User: The target is riboflavin kinase from Pneumocystis, possibly just one domain of it, and the binder is a 71-residue minibinder.

Target sequence: MANMEIELADNLEPDSGPKYPYPIYLKGKVIKGYGRGRSELQLPTANISEEDIPKFLYSKTGIYYGWGRVMKEERNNVYLMVMSVGWNPYYNNKKLSAEVHFIHEFECDFYDEEIRLVIMGFIRPERNYISKELLIEDIQKDIIIAKKSLEREAYSSYKKDKFLIL

Starting design: MAVRLVRTIELPEEELTLDVEYEEERDRLGVLARFPAGGEVAGYIFPAPRSASDEELVRRAREAVAEIRRR

Predicted structure:
Amino acid sequence: MANMEIELADNLEPDSGPKYPYPIYLKGKVIKGYGRGRSELQLPTANISEEDIPKFLYSKTGIYYGWGRVMKEERNNVYLMVMSVGWNPYYNNKKLSAEVHFIHEFECDFYDEEIRLVIMGFIRPERNYISKELLIEDIQKDIIIAKKSLEREAYSSYKKDKFLIL
Amino acid sequence: MAVRLVRTIELPEEELTLDVEYEEERDRLGVLARFPAGGEVAGYIFPAPRSASDEELVRRAREAVAEIRRR
Repeated sequence: MANMEIELADNLEPDSGPKYPYPIYLKGKVIKGYGRGRSELQLPTANISEEDIPKFLYSKTGIYYGWGRVMKEERNNVYLMVMSVGWNPYYNNKKLSAEVHFIHEFECDFYDEEIRLVIMGFIRPERNYISKELLIEDIQKDIIIAKKSLEREAYSSYKKDKFLIL
Repeated sequence: MAVRLVRTIELPEEELTLDVEYEEERDRLGVLARFPAGGEVAGYIFPAPRSASDEELVRRAREAVAEIRRR
């Protein structure tokens, strides 16, 4: 049976930097979501309006990672993010959604604010979960993978991208 | 569910290509702009109304690309 940690390490984007189709830049607006991220994942979660995200991204549901900023902040506060792209029953059964989990504790909500994202890679396809605990465990593993990937110089340099810092 | 490629807009002197897809469920366009940035081929994605002109799509892409390439 294949070792999952070895397979994930072997499938990380190259050390020289993101490879096609990454990096992918986008802007979105934060909308009220289900509100589960802070209580369940212990991380701030932003739901992005589906109207802001073209279908190109939704053709491959799963977990993406990269850098992000909430534009209401006047400073260069760019955070690691993971983005879960999948079906969301709150918008209706026919809509896909993107949930962005910022690795930062915010003091206040930022609904209706613009965010900017630089997507650096893809971690894994979407999975079905028997329980929320199993979902949380996998998202926590995804965050570890994203941190390891983004700490490499060719990836961390995007944190200073003028699209994000102005 | 599939999107349908409607057209590709090529601006070779700017090294910019826009793939324009029609999103049937949302009755709108999805645009993927491709351009070199920092030694890689970067993408910028954005939605647009079905009625958006090529000139408007290019204008929006140029603005974002200029911001990204400034570094």

How does this design sit on the target?

Advisor: All structures and binding effects here are inferred by computation, not observed. The binder's fourth strand pairs with a target strand, with G43 and I45 hydrogen-bonding through their backbones to target P23 and Y25. Binder A42, Y44 and I68 gather around target Y25, while I45 and P47 reach target P54. On one flank, binder R26 and R28 hydrogen-bond to the backbone around target E50 to I53. On the other, the binder's helix offers E67 to target R116.

User: What happens when the binder gets E40K, G43I and P47V?

Advisor: This design is expected to be a much weaker binder, and no reliable pose emerges. At the start, E40 only skims the target, G43 pairs with its strand, and P47 rests on target D52 and P54. The two mutations in the interface core are plausible causes, but their effects cannot be separated.

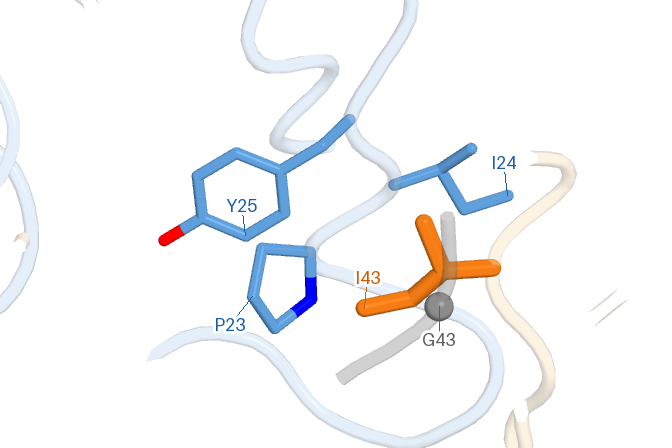
G43I near target P23, I24 and Y25, overlaid on the earlier pose, with the old side chain gray, the new one orange and target residues blue. Dashes in these pictures mark polar contacts in a single prediction; a bond that most other predictions lack is treated as absent in the text.

User: What about A37V with G43I and P47V?

Advisor: The combination is predicted to diminish binding sharply, again leaving the pose uncertain. Binder A37, in the third strand, has no lasting target contact to lose, so suspicion falls on the shared pair.

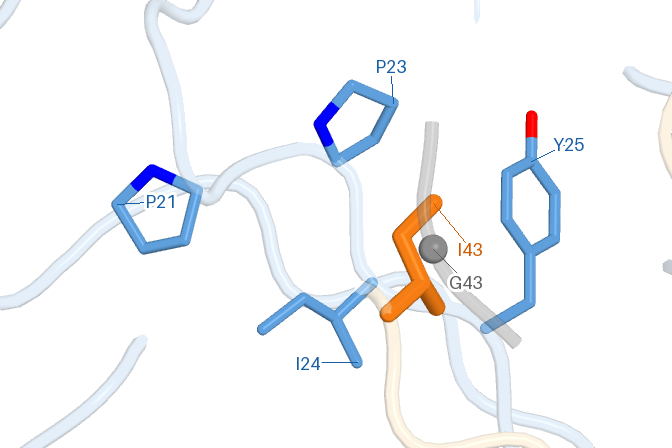
G43I overlaid on the earlier pose, beside target P21, P23, I24 and Y25.

User: And G43I and P47V by themselves?

Advisor: They are predicted to be strongly deleterious, with no dependable placement. This pair is enough to do the damage, though either member could be responsible. One adds bulk where the strands meet; the other removes a proline ring that restrains the backbone beside target D52 and P54.

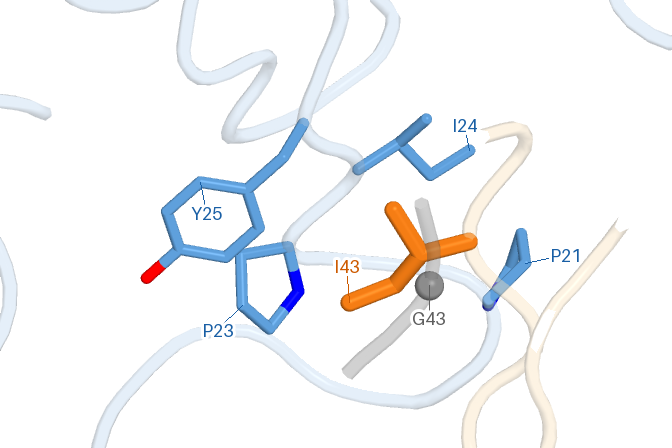
G43I among target P21, P23, I24 and Y25, superimposed on the earlier pose.

User: How do V3L, E23D and A42R fare?

Advisor: Together they are predicted to be neutral. R42 keeps alanine's packing on target P23 and Y25, and adds contact with Y158, a hydrogen bond to Y25 and a salt bridge to D161. However, the shorter D23 loses its hold on target P54 and the K55 backbone, L3 shifts from target K55 to F56, and binder M1 leaves K55. Gains and losses may cancel, and the starting design stays.

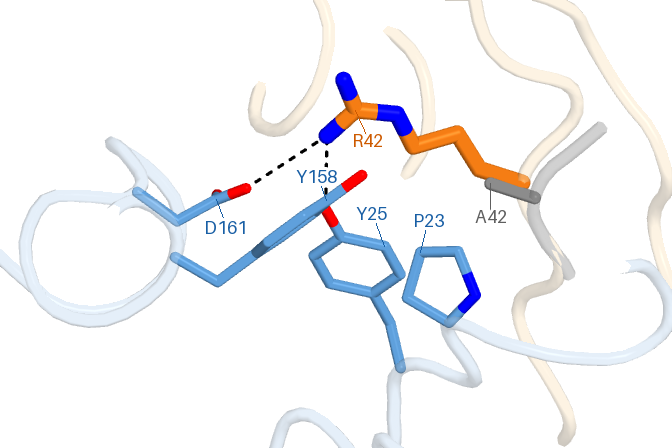
A42R with target P23, Y25, Y158 and D161.

User: What do E40K, V41M and R71K do?

Advisor: This design is expected to be a stronger binder. Positions 40 and 41, early in the fourth strand, previously just brushed the target. Now K40 hydrogen-bonds to the backbone of target S16 and touches G17, while M41 lies against target Y20. The longer side chains seem to bring this loop within reach, whereas terminal K71, like the arginine, only grazes target K162. All three mutations carry forward in the best design so far.

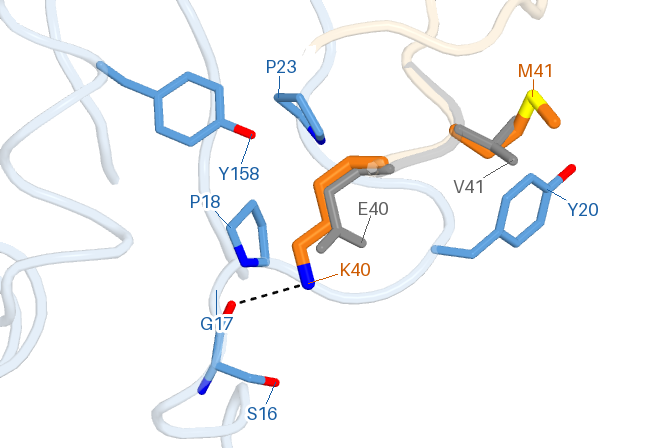
E40K and V41M with target S16, G17, P18, Y20, P23 and Y158.

User: What if that design takes K40S, G43F and I45V?

Advisor: They are expected to hurt badly, and the binder finds no convincing pose. Serine lacks lysine's reach toward target S16, and phenylalanine puts a large ring at the strand pairing. Valine shortens a side chain nestled among target I24, L26, P54 and L57. Any of these could contribute.

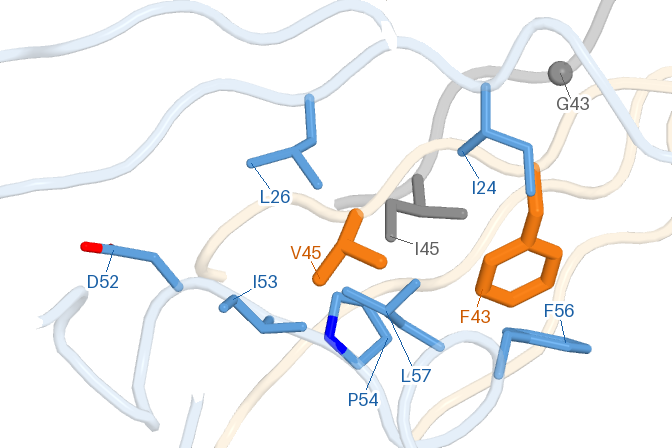
I45V and G43F overlaid on the earlier pose, with target I24, L26, D52, I53, P54, F56 and L57.

User: How about D19F and R34A?

Advisor: The result is inferior by the score to the best design so far. In the third strand, alanine gives up R34's packing on target Y20, and binder M41 loses that ring too. F19, replacing a second-strand aspartate with no steady contact, merely grazes target F56, which seems poor compensation.

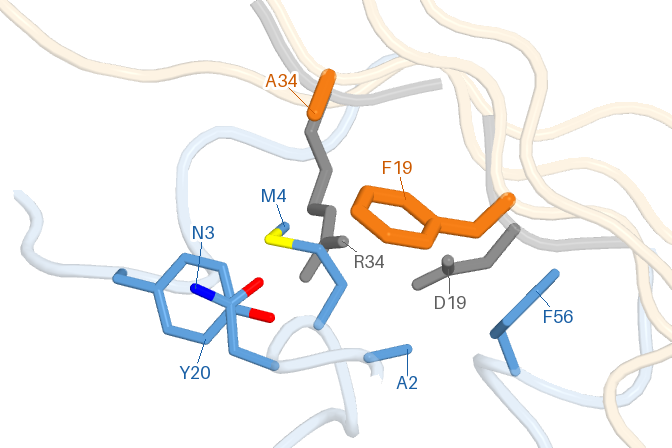
R34A and D19F with target A2, N3, M4, Y20 and F56.

User: What comes of E23D with F46L?

Advisor: Binding is predicted to diminish greatly. D23 gains a salt bridge to target K55 but loses glutamate's hydrogen bond to its backbone. L46, like the phenylalanine, hardly meets target P54. Elsewhere, binder R28 lets go of the backbone of target E51 and I53, and M41 leaves target Y20. Since E23D also appears in a neutral design, F46L may be unsettling the binder's own packing.

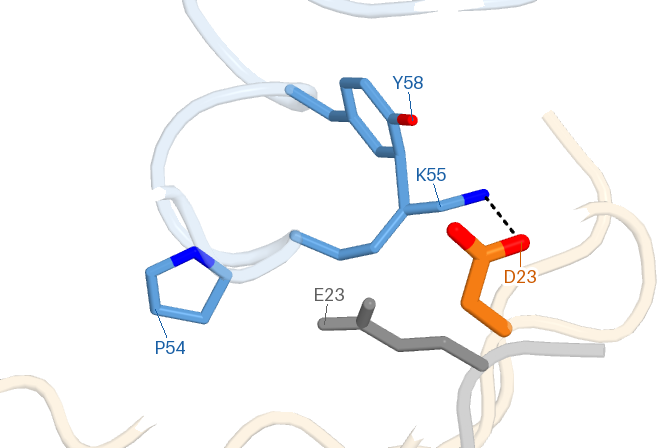
E23D beside target P54, K55 and Y58.

User: And K40E with G43N?

Advisor: This pair is expected to make little difference, so it is not kept. N43 preserves the strand pairing and adds a hydrogen bond to the backbone of target P21, while binder R26 picks up target K55. Against that, E40 loses lysine's grip on target S16 and G17, and M41 slips off target Y20. Position 43 apparently has room for a side chain.

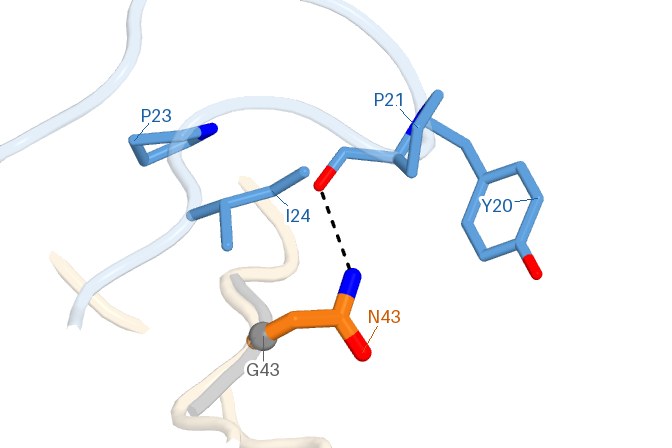
G43N with target Y20, P21, P23 and I24.

User: What is the effect of R34K, K40W and E67F?

Advisor: The design is far inferior by the score and has no trustworthy pose. Phenylalanine cannot form E67's salt bridges to target K27 and R116, tryptophan puts a rigid ring where K40 meets target S16, and lysine alters the residue lying on target Y20. The blame cannot be divided.

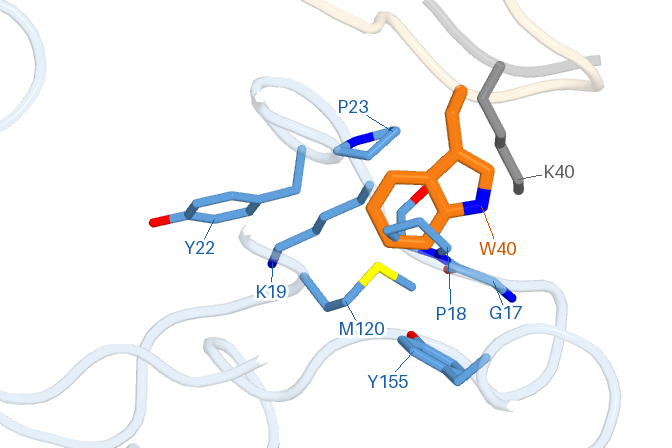
K40W overlaid on the earlier pose, with target G17, P18, K19, Y22, P23, M120 and Y155.

User: What about E23W, A42F and K71Y?

Advisor: Expect a much weaker binder, with its placement unresolved. Tryptophan replaces the glutamate bonded to the backbone of target K55, and phenylalanine replaces the alanine against target P23 and Y25. Flexible arginine fits at 42, so any crowding there may reflect ring shape. K71 has little contact to lose.

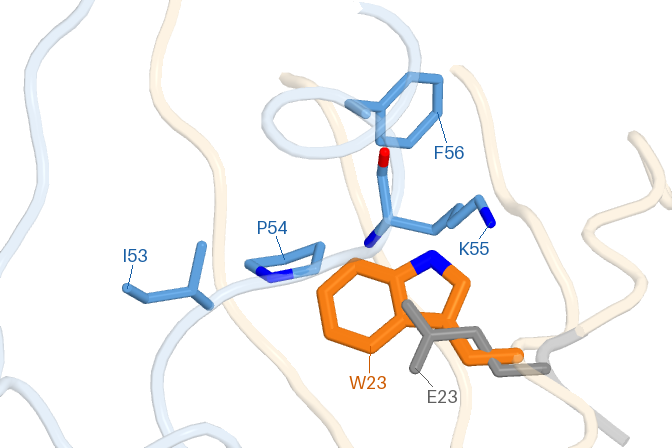
E23W overlaid on the earlier pose, near target I53, P54, K55 and F56.

User: How do E21Y, G30Y and K40E turn out?

Advisor: These mutations are predicted to be highly deleterious, leaving no credible pose. Binder E21 lies on target F56, and G30, in the third strand, sits just off target P54. K40E is tolerated alongside G43N, so the tyrosines are likelier culprits, perhaps through crowding.

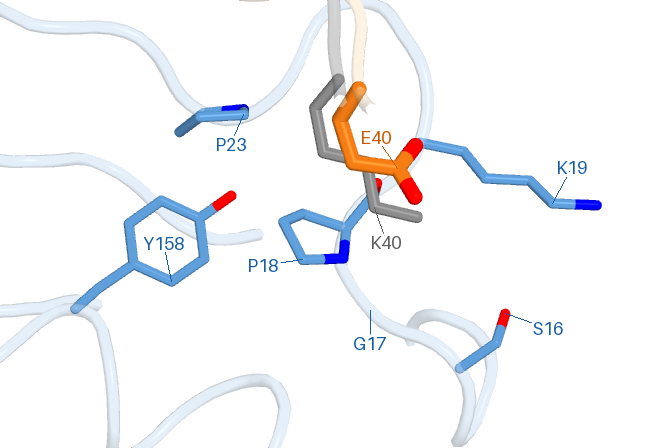
K40E with target S16, G17, P18, K19, P23 and Y158.

User: And E23D together with Y44Q?

Advisor: They are expected to hurt considerably, and the pose becomes uncertain. Besides shortening E23 at target K55, they remove the binder ring that packs against target Y25 and F163. Glutamine probably covers that aromatic patch poorly, although Y44Q is not isolated here.

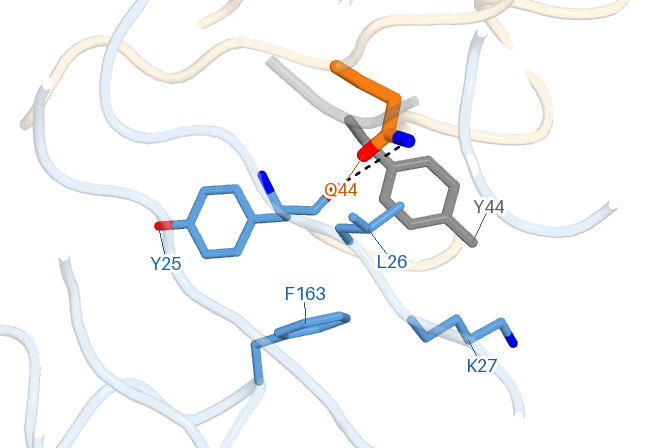
Y44Q with target Y25, L26, K27 and F163.

User: What do R26F, R34Y and E67D give?

Advisor: A much weaker binder is expected. In its loop, R26 forms a salt bridge with target E50 and hydrogen-bonds to the backbone of E50 and I53; phenylalanine can do neither and scarcely reaches the surface. Y34 still packs on target Y20, though M41 no longer does, and D67 keeps the bridge to target R116 but not K27. Losing R26 looks like the largest cost.

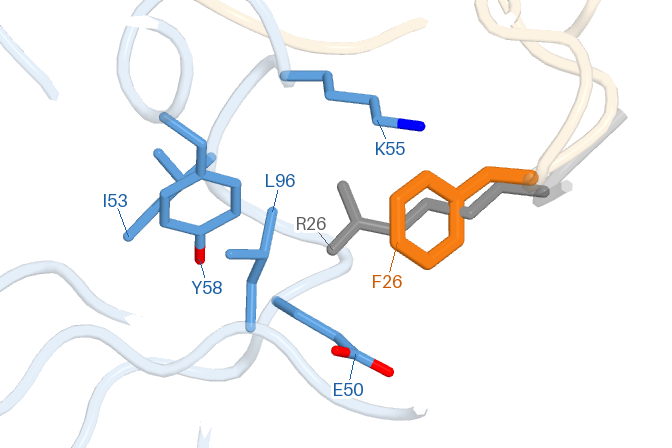
R26F with target E50, I53, K55, Y58 and L96.

User: What about V3T with E67D?

Advisor: This pair is predicted to boost binding. T3, in the first strand, rests on target K55 as valine does. D67 gives up the salt bridges to target K27 and R116, making only light contacts, while binder K40 gains a hydrogen bond to the backbone of target P18. These contacts do not readily explain the gain. Both mutations join the best design so far.

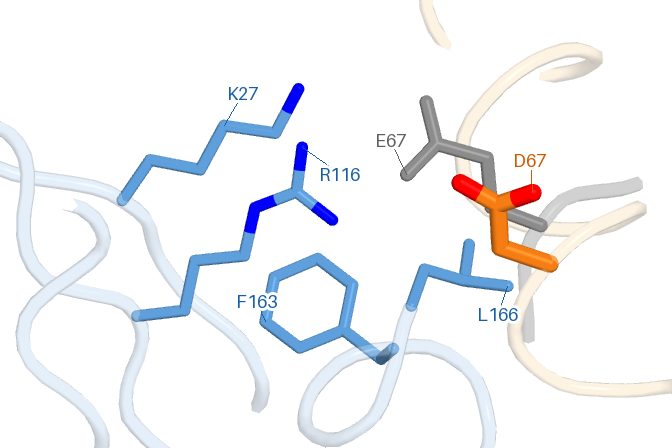
E67D with target K27, R116, F163 and L166.

User: On that background, how do G43I, P47V and K71R fare?

Advisor: They are predicted to diminish binding severely, with no settled pose. K71R only restores the original terminal residue near target K162. The updated background evidently does not rescue the paired changes at the strand junction and at the proline beside target D52.

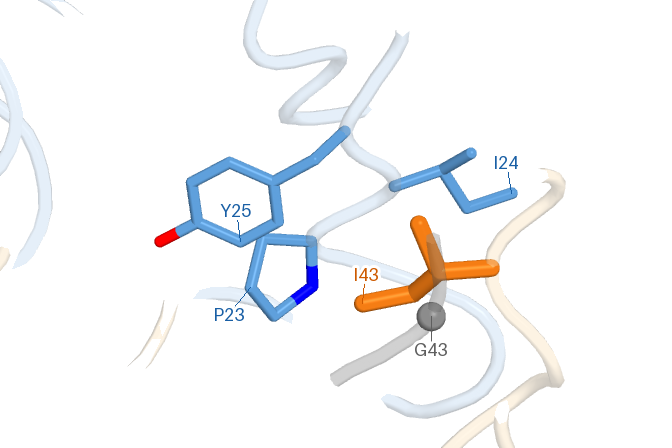
G43I overlaid on the earlier pose, with target P23, I24 and Y25.

User: What happens with Y44R, I45M and K71E?

Advisor: The design is far inferior by the score, and its pose is unreliable. Y44 covers target Y25, L26 and F163, while I45 fills the hydrophobic patch of target I24, L26, P54, F56 and L57. A charged arginine and a flexible, unbranched methionine probably fit these surfaces less well. Position 71 is peripheral by comparison.

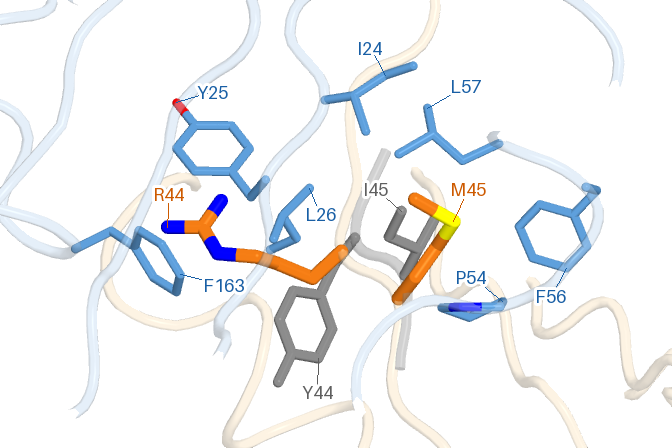
I45M and Y44R overlaid on the earlier pose, with target I24, Y25, L26, P54, F56, L57 and F163.

User: And M41V, P47V and K71R?

Advisor: These are expected to hurt greatly, again without a clear pose. M41V shortens the side chain on target Y20, but both it and K71R restore residues from the starting design, which docks. That points to P47V, beside target D52, this time with G43 intact.

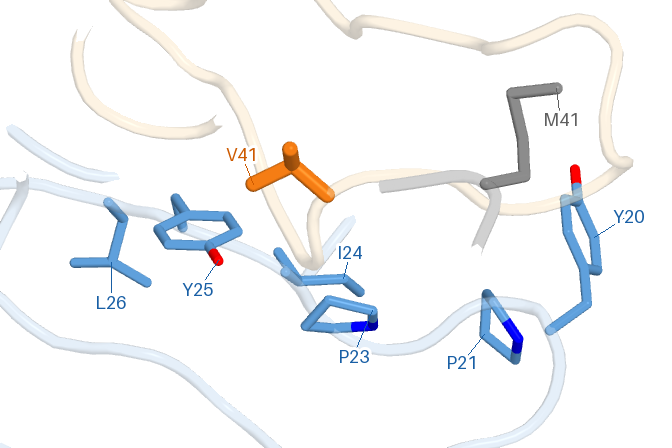
M41V overlaid on the earlier pose, with target Y20, P21, P23, I24, Y25 and L26.

User: What about A37V, G43I and K71R?

Advisor: The combination is predicted to be beneficial, and all three carry forward. I43 keeps glycine's backbone bonds to target P23 and Y25 and adds packing on target Y20 and P21. V37 still has no lasting contact, and R71 only skims target D161 and K162. Binder R26 and R28 each lose a contact with target E50, and K40 its bond to target P18. The new hydrophobic packing plausibly outweighs this, suggesting that P47V drives the failures it shares with G43I.

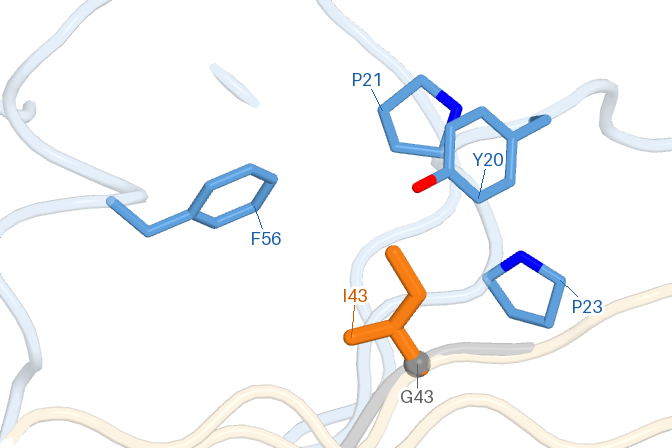
G43I with target Y20, P21, P23 and F56.

User: Which design is best overall?

Advisor: That last one, which carries V3T, A37V, E40K, V41M, G43I and E67D. It is expected to be a much stronger binder than the start, and its modelled interface is confident.

Final design: MATRLVRTIELPEEELTLDVEYEEERDRLGVLARFPVGGKMAIYIFPAPRSASDEELVRRAREAVADIRRR

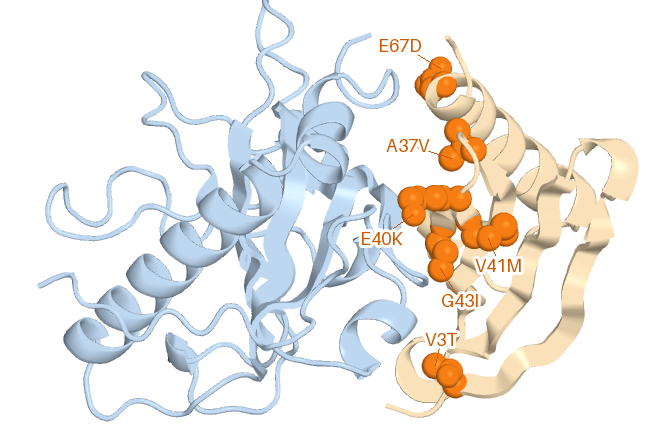
The final complex, with the target pale blue, the binder pale orange and side chains that differ from the start as orange spheres.

User: What does this target want from a binder?

Advisor: The predictions favor a strand paired with target P23 and Y25, carrying well-fitted hydrophobic side chains. That means isoleucine at binder position 43 for target Y20 and P21, tyrosine at 44 for Y25 and F163, isoleucine at 45 for I24, L26, P54 and F56, and proline at 47 beside D52.

Around this core, they favor binder R26 and R28 for the acidic stretch from target E50 and its backbone, E23 for target K55, and I68 for the aromatic patch. K40 and M41 near the loop from target S16 to Y20, and D67 near target R116, also belong to the favored design.

They disfavor replacing binder P47, Y44, I45 or R26, and adding aromatic rings at 23, 30, 40, 42 or 43. These mutations all come in combinations, so each individual preference remains an inference.